Antibody variants against a Bacteroidota Nudix hydrolase domain-containing protein

The target is a Nudix hydrolase domain-containing protein from Bacteroidota.

Target sequence: MKKIIKAGGGLVRNGEGELLLIFRRGKWDLPKGKLDEGETIEACALREVEEETGVKHLALGELISVTWHEYFDKWVGEDVIKETHWFKMDVAGVPALVPQTEEDITAIEWTKKSDLPKRMEQSYITIIDVLEESGWLPMDNLG

Starting antibody Fv, numbered sequentially along each chain: VH: QVQLVQSGAEVKKPGSSVKVSCKASGGVSSFTPAHWVRQAPGQGLEWIGRINPGKGPTNYNQKFKGRATITADKSTSTAYMELSSLRSEDTAVYYCARNDMLILRTIAYWGQGTLVTVSS VL: QIQLTQSPSSLSASVGDRVTITCSASSSVLAMYWYQQKPGKAPKAWIYYTDKLESGVPSRFSGSGSGTDYTLTISSLQPEDFATYYCQQVNNLRYTFGGGTKVEIK

The predicted pose of the binder on its target:
Amino acid sequence: MKKIIKAGGGLVRNGEGELLLIFRRGKWDLPKGKLDEGETIEACALREVEEETGVKHLALGELISVTWHEYFDKWVGEDVIKETHWFKMDVAGVPALVPQTEEDITAIEWTKKSDLPKRMEQSYITIIDVLEESGWLPMDNLG
Amino acid sequence: QVQLVQSGAEVKKPGSSVKVSCKASGGVSSFTPAHWVRQAPGQGLEWIGRINPGKGPTNYNQKFKGRATITADKSTSTAYMELSSLRSEDTAVYYCARNDMLILRTIAYWGQGTLVTVSS
Amino acid sequence: QIQLTQSPSSLSASVGDRVTITCSASSSVLAMYWYQQKPGKAPKAWIYYTDKLESGVPSRFSGSGSGTDYTLTISSLQPEDFATYYCQQVNNLRYTFGGGTKVEIK
Repeated sequence: MKKIIKAGGGLVRNGEGELLLIFRRGKWDLPKGKLDEGETIEACALREVEEETGVKHLALGELISVTWHEYFDKWVGEDVIKETHWFKMDVAGVPALVPQTEEDITAIEWTKKSDLPKRMEQSYITIIDVLEESGWLPMDNLG
Repeated sequence: QVQLVQSGAEVKKPGSSVKVSCKASGGVSSFTPAHWVRQAPGQGLEWIGRINPGKGPTNYNQKFKGRATITADKSTSTAYMELSSLRSEDTAVYYCARNDMLILRTIAYWGQGTLVTVSS
Repeated sequence: QIQLTQSPSSLSASVGDRVTITCSASSSVLAMYWYQQKPGKAPKAWIYYTDKLESGVPSRFSGSGSGTDYTLTISSLQPEDFATYYCQQVNNLRYTFGGGTKVEIK
């Protein structure tokens, strides 16, 4: 019915066991972006994490889940459905973070698992679902 | 048009097992989670468990952990639920169901139900 | 697992009555979801995210609540509204249904 736009994103864990989060448009989010023509979804996920956060040398893990959300896409000029494929990713150490300001990213952090419930107070239900699917969110942490 | 079509009714003896299948068609993504929910005669809805086909966890109502096994075959868009050590209390209509893609946490699409009767 | 307690378990009402159904969670949840079920049929999704109506649900239905206490209200009961209503929550990927509220003709 509505046009589906595929995207790739990542749940990135560093050497300290922290999760990569971005802050965009007043909400905590995971790094993700649209699939380019001729690109695999795996390559898209790796590329978009690097582009949005500056993190390099990512080790791609398995697909965690697929989510959908509806939004108005100004380049397409209509309401579309973004289908995001979420991958587990690992990186050594605690890499420096470089936010991509063109994407309205105003903060990036390596977030401790214990801080995730507080960050998710300013996030999307879709992101909370992905964190639960991945095991990043504890059983009783949203109470 | 989304359709969830379940396998037919079963009559089982106490102590045996049953496996119910559910094939999805008509625009529901194979990546949406699949659920099993049962309803005993005259009773309410009871969630059994779910599976996320994207390699996420399978989660169960604690009541059924150890007896229920939920699996899925993405290539055929089919989910399965097996319940072992059947008792007369397991007599119920067993529904397969799937989440909506856009309205998260809503169990939007339901199969026709499969009656499982457990009697000696 | 979070328990949901619906109240009342059944009620009798006349066409035109205002009907309120409550759902209490054993611990705080993010949102409540409601289903309508008629005899011999599978449940239908009815209200999502606590207060948003599914497509085709009449505006006489509303949902509200937060934390542990949630309600479904029918402002002026109609003949087609006689059904059983279930609340549902999800926490940590585990779903729970309430026990149901049967709305009957008085």

All structures here, and all verdicts on whether a change helps, harms or preserves binding, come from computation rather than measurement.

Mutant 1. Heavy-chain p.Pro57Asn replaces a CDR-H2 proline that rests against target Glu133. The mutant scores above the starting design and becomes the parent sequence. Asn57 only grazes Glu133, but heavy-chain Asn52 gains a hydrogen bond to the backbone of target Ile64, and heavy-chain Lys55 a salt bridge to target Glu62. Removing the rigid proline may let the loop settle more favorably.

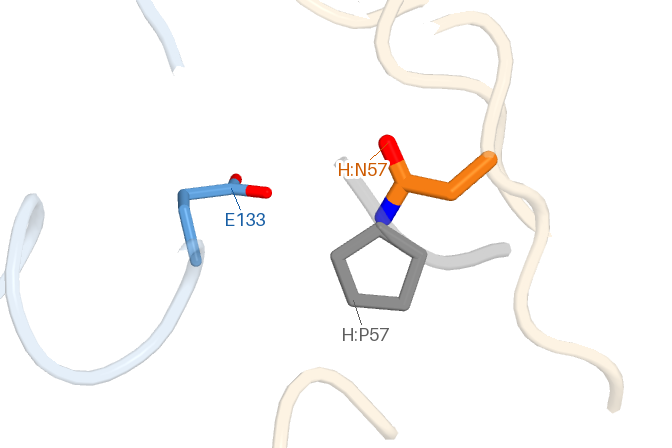
Heavy-chain p.Pro57Asn beside target Glu133, with the old side chain in gray, the new one in orange and the target in blue. In every panel, a dashed line is a polar contact in that particular model; only those that persist from model to model count as bonds in the text.

Mutant 2. Heavy-chain p.Phe31Trp enlarges a CDR-H1 aromatic that lies against target Val66, Trp68 and His85. It scores above the parent sequence and is carried forward. Trp31 gives up His85 but spans target Leu63, Ile64, Ser65, Val66 and Trp68, so broader coverage of this strand probably explains the gain. Meanwhile, heavy-chain Leu104 shifts from target Trp68 to Ile125 and Thr126, and the CDR-H2 contacts gained in mutant 1 disappear.

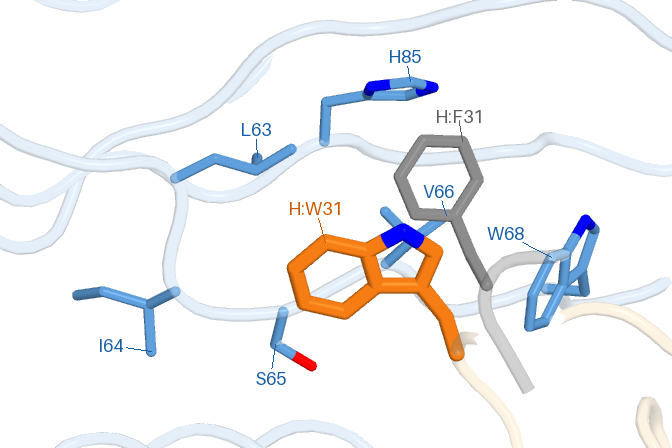
Heavy-chain p.Phe31Trp with target Leu63 through Val66, Trp68 and His85.

Mutant 3. Light-chain p.Arg94Trp alters a CDR-L3 residue that has no lasting contact with the target. The result is about level with the parent sequence, which keeps arginine. Tryptophan finds no stable partner either, which likely explains why trading a charge for a ring matters so little.

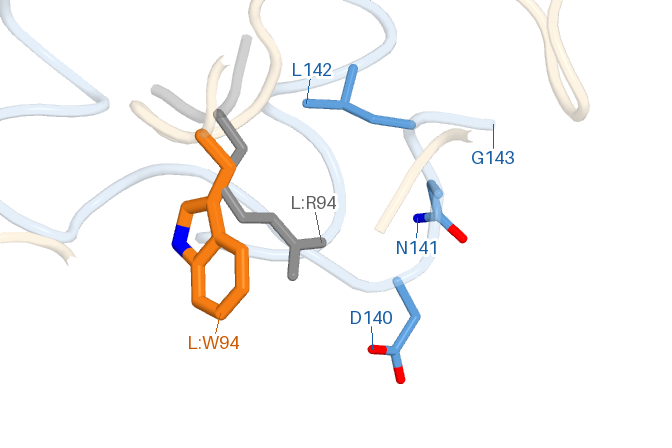
Light-chain p.Arg94Trp with target Asp140 through Gly143.

Mutant 4. Heavy-chain p.Arg50His replaces the CDR-H2 arginine that forms a salt bridge with Glu133 on a target helix. This mutant scores below the parent sequence and is set aside. His50 makes no persistent contact, presumably because it is too short, and mostly uncharged, to engage the carboxylate.

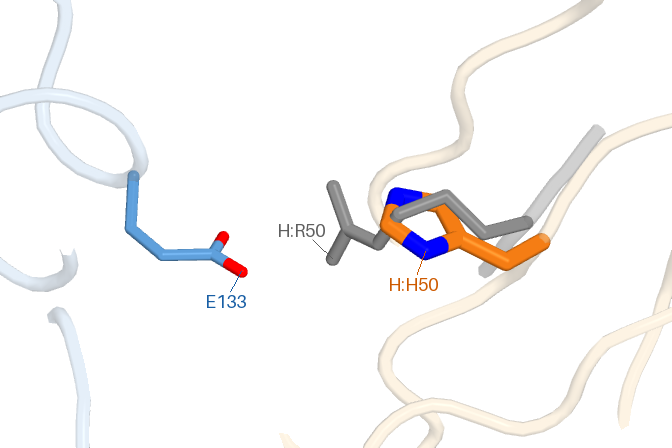
Heavy-chain p.Arg50His with target Glu133.

Mutant 5. Heavy-chain p.Arg50Lys exchanges the same partner of target Glu133 for another basic residue. It scores below the parent sequence, so arginine stays. Lysine still forms the salt bridge, which suggests that charge alone is insufficient. Arginine's flat guanidinium group may offer better reach and hydrogen-bond geometry.

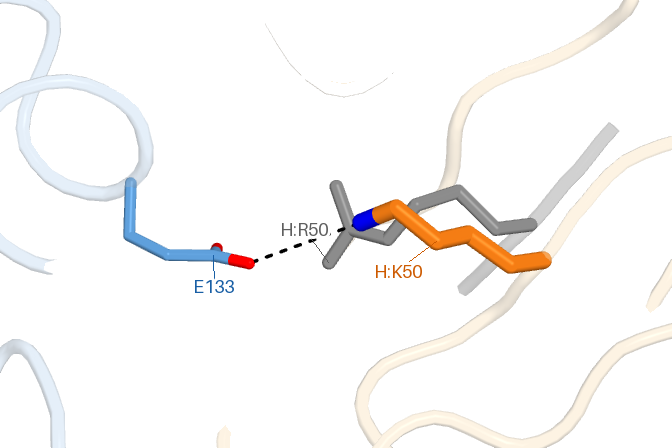
Heavy-chain p.Arg50Lys with target Glu133.

Mutant 6. Heavy-chain p.Ser29Asp introduces an acid where a CDR-H1 serine touches target Trp68. Mutant and parent sequence score about alike, and serine remains. Asp29 keeps the Trp68 contact while sitting near target Glu83, another negative charge. Any repulsion between them appears to be small or offset.

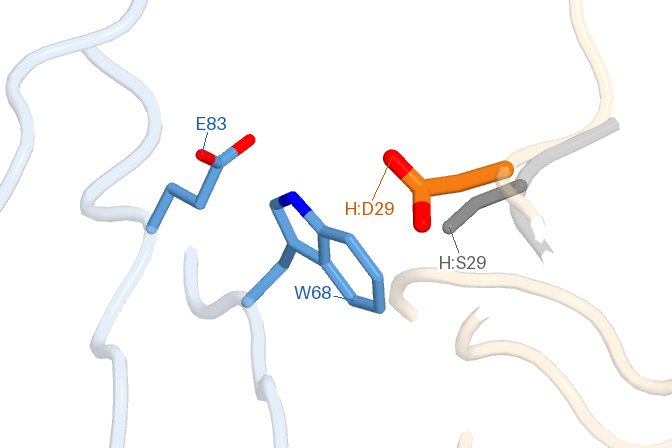
Heavy-chain p.Ser29Asp with target Trp68 and Glu83.

Mutant 7. Light-chain p.Asn92His changes a CDR-L3 residue that leans on target Pro138 and hydrogen-bonds through its own backbone to target Glu132. It scores on a par with the parent sequence and is not adopted. His92 preserves the Glu132 bond and swaps the packing for a hydrogen bond to the Pro138 backbone, apparently an even trade.

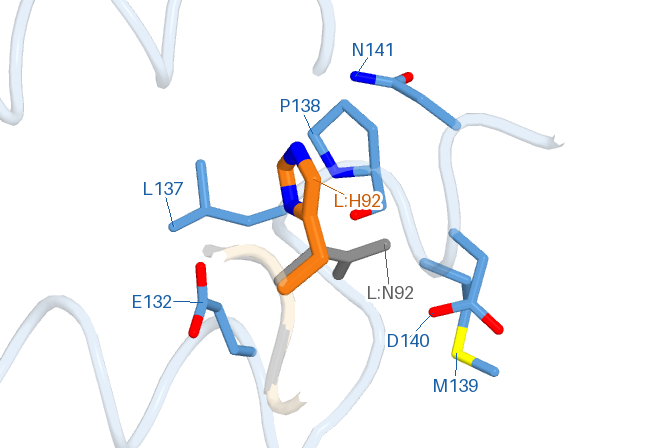
Light-chain p.Asn92His with target Glu132 and Leu137 through Asn141.

Mutant 8. Heavy-chain p.Lys55Tyr replaces a CDR-H2 lysine that now lies against target Ile64 and hydrogen-bonds to the backbone of target Glu133. The mutant scores far below the parent sequence and is dropped. Tyr55 hydrogen-bonds to the target backbone at Ile64, Ser65 and Val66 and presses against Ile64, Ser65 and Glu133, while heavy-chain Trp31 loses target Ser65. The ring may compete with Trp31 for room, but the contacts do not explain so large a fall.

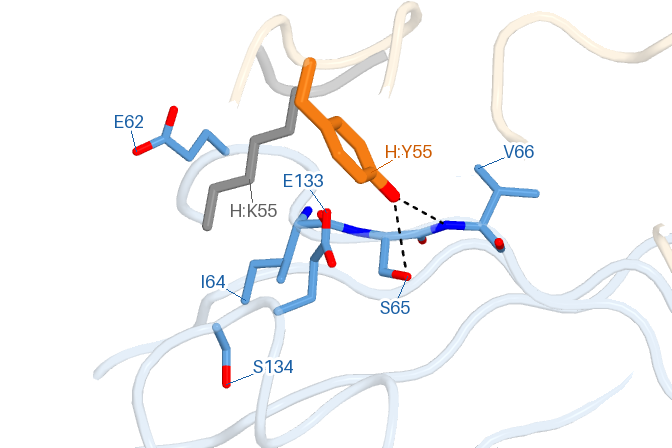
Heavy-chain p.Lys55Tyr with target Glu62, Ile64 through Val66, Glu133 and Ser134.

Mutant 9. Heavy-chain p.Lys55Asn puts a short amide in place of that lysine, between target Ile64 and the Glu133 backbone. Scoring above the parent sequence, it takes over that role. Asn55 hydrogen-bonds to the Ile64 backbone and to Glu133. Heavy-chain Asn52 also gains packing against that glutamate, and heavy-chain Asn57 a bond to its backbone. A compact polar group seems well suited to linking the target's strand and helix.

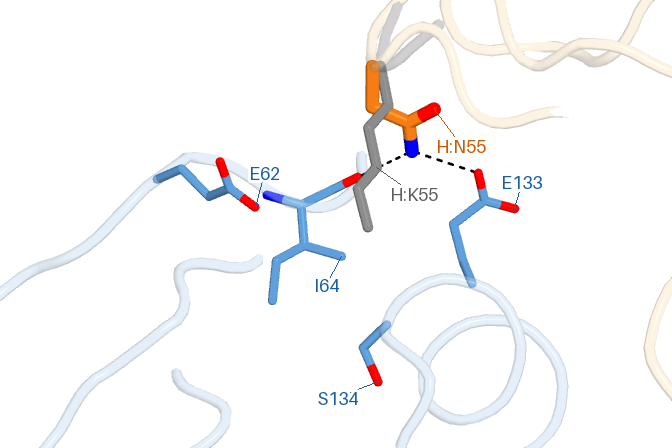
Heavy-chain p.Lys55Asn with target Glu62, Ile64, Glu133 and Ser134.

Mutant 10. Heavy-chain p.Asn99Ser shortens a CDR-H3 residue with no regular target partner. It scores below the parent sequence, and asparagine is retained. Ser99 does not engage the target either, yet contacts shift elsewhere. Heavy-chain Trp31 trades target Ile64 and Ser65 for His85, and heavy-chain Asn55 loses its bond to target Glu133. Heavy-chain Asn52 and Leu104 pick up the target's Ile64 backbone and Trp68, respectively. Asn99 may therefore act indirectly, by supporting the arrangement of the loops.

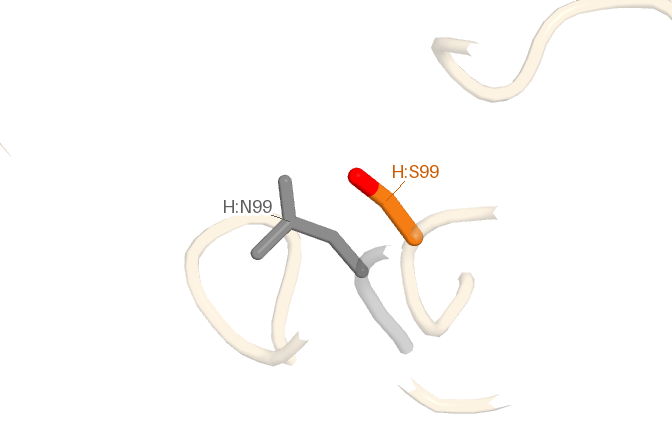
Heavy-chain p.Asn99Ser, with no target residue near enough to be drawn.

Mutant 11. Light-chain p.Leu30Tyr replaces a CDR-L1 leucine that just brushes target Ile128. The outcome is essentially a tie, leaving the parent sequence unchanged. Tyr30 settles against target Ile125 and Ile128, but extra packing on this part of the helix seems to bring no net benefit.

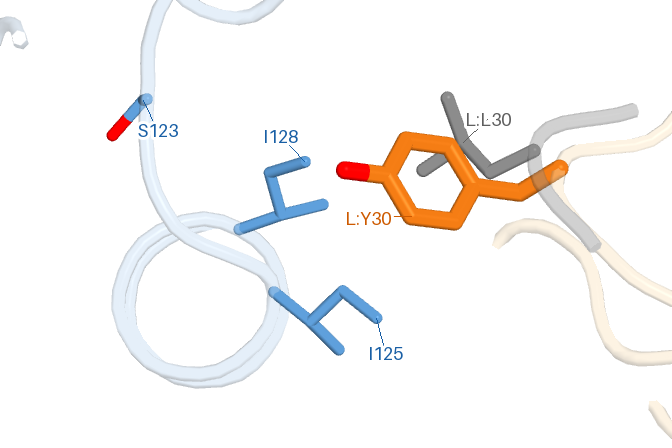
Light-chain p.Leu30Tyr with target Ser123, Ile125 and Ile128.

Mutant 12. Heavy-chain p.Trp31Tyr substitutes a phenol for the indole that covers target Leu63 through Val66 and Trp68. The change scores below the parent sequence and is not kept. Tyr31 reaches target His85 but misses Ile64 and Ser65, much as phenylalanine does. Heavy-chain Asn55 and Asn57 also lose their bonds to target Glu133, and heavy-chain Leu104 leaves target Ile125, although heavy-chain Asn52 gains a bond to the target's Ile64 backbone. A single ring appears too small to cover the strand as well.

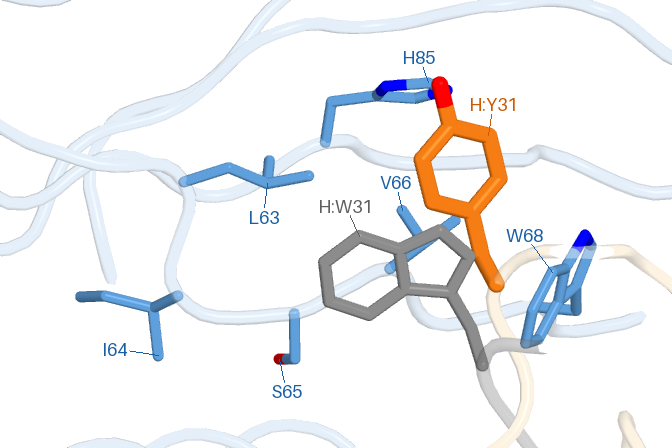
Heavy-chain p.Trp31Tyr with target Leu63 through Val66, Trp68 and His85.

Mutant 13. Light-chain p.Asn92Lys brings a positive charge to the position that contacts target Glu132 and Pro138. The parent sequence stands, as the mutant scores below it. Lys92 only skims target Glu132, Pro138 and Asp140. Losing the backbone hydrogen bond, which both asparagine and histidine maintain, probably outweighs a new salt bridge between light-chain Arg94 and target Asp140.

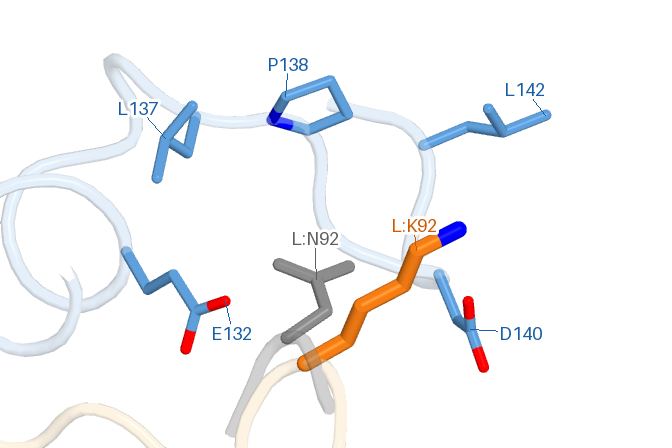
Light-chain p.Asn92Lys with target Glu132, Leu137, Pro138, Asp140 and Leu142.

Mutant 14. Heavy-chain p.Asn57His replaces the asparagine now bonded to the backbone of target Glu133. It scores roughly even with the parent sequence, which keeps Asn57. His57 makes only glancing contact with Glu133, so that bond seems dispensable. This fits the idea that the gain in mutant 1 comes from removing proline.

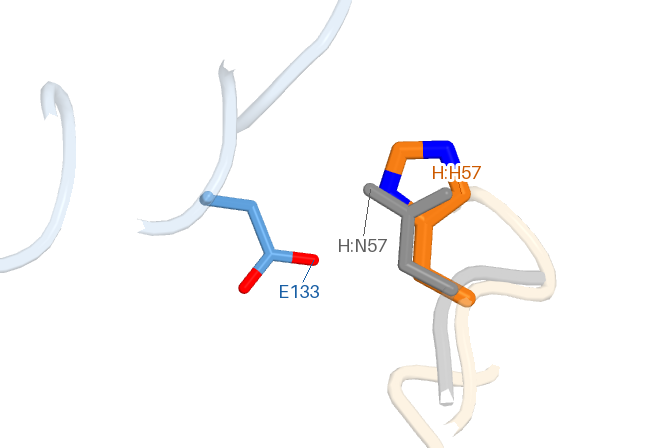
Heavy-chain p.Asn57His with target Glu133.

Mutant 15. Heavy-chain p.Thr32Val swaps a hydroxyl for a methyl group on a CDR-H1 residue that touches target Trp68. This mutant scores above the parent sequence, and the change is kept. Val32 still meets Trp68, while heavy-chain Leu104 moves from target Ile125 to Asp129. A fully nonpolar side chain of similar shape plausibly suits the indole better, though the contacts alone do not settle the cause.

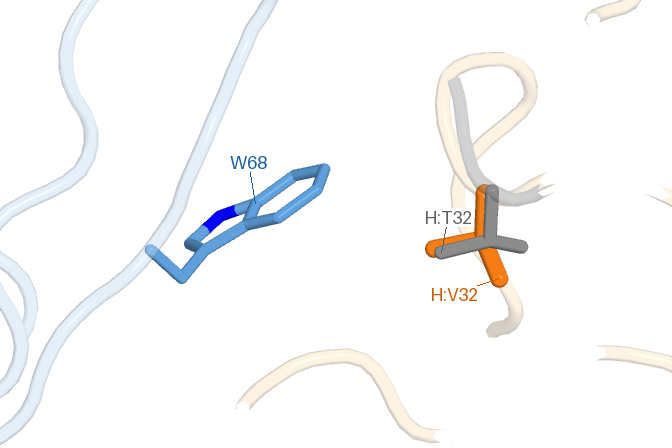
Heavy-chain p.Thr32Val with target Trp68.

The best design overall is mutant 15, which carries heavy-chain p.Phe31Trp + p.Thr32Val + p.Lys55Asn + p.Pro57Asn and an unchanged light chain. It scores far above the starting design, and its interface is predicted with confidence.

Final sequence: VH: QVQLVQSGAEVKKPGSSVKVSCKASGGVSSWVPAHWVRQAPGQGLEWIGRINPGNGNTNYNQKFKGRATITADKSTSTAYMELSSLRSEDTAVYYCARNDMLILRTIAYWGQGTLVTVSS VL: QIQLTQSPSSLSASVGDRVTITCSASSSVLAMYWYQQKPGKAPKAWIYYTDKLESGVPSRFSGSGSGTDYTLTISSLQPEDFATYYCQQVNNLRYTFGGGTKVEIK

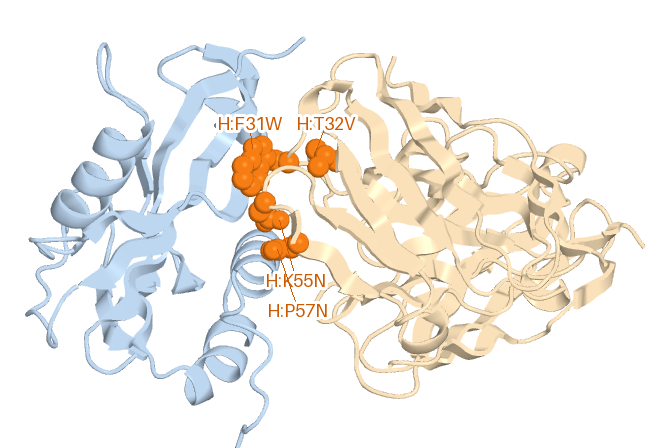
The whole final complex, with the target in pale blue, the antibody in pale orange and the side chains that differ from the start as orange spheres.

The predictions favor a binder that grips both the target strand around Trp68 and the target helix around Glu133. On the strand, they favor nonpolar coverage, with tryptophan at heavy-chain 31 and valine at heavy-chain 32. Heavy-chain Ser29, Met101 and Leu102 also surround target Trp68, and Leu102 extends to target His69 and Ile81.

On the helix, the predictions favor arginine at heavy-chain 50 to pair with target Glu133, a compact asparagine at heavy-chain 55, and asparagine or histidine at heavy-chain 57. Light-chain 92 does best with asparagine or histidine, which preserve its backbone bond to target Glu132. In the model, heavy-chain Arg105 forms salt bridges with target Asp129 and Glu132, and heavy-chain Asn52 and Leu104 and light-chain Tyr49 and Leu93 add further helix contacts, although no mutant tests these positions.

The changes predicted to weaken binding, and so best avoided, are smaller aromatics at heavy-chain 31, histidine or lysine at heavy-chain 50, serine at heavy-chain 99, lysine at light-chain 92 and, above all, tyrosine at heavy-chain 55. Added contacts alone are a poor guide to predicted binding, so each change is best judged together with its effect on the neighboring loops.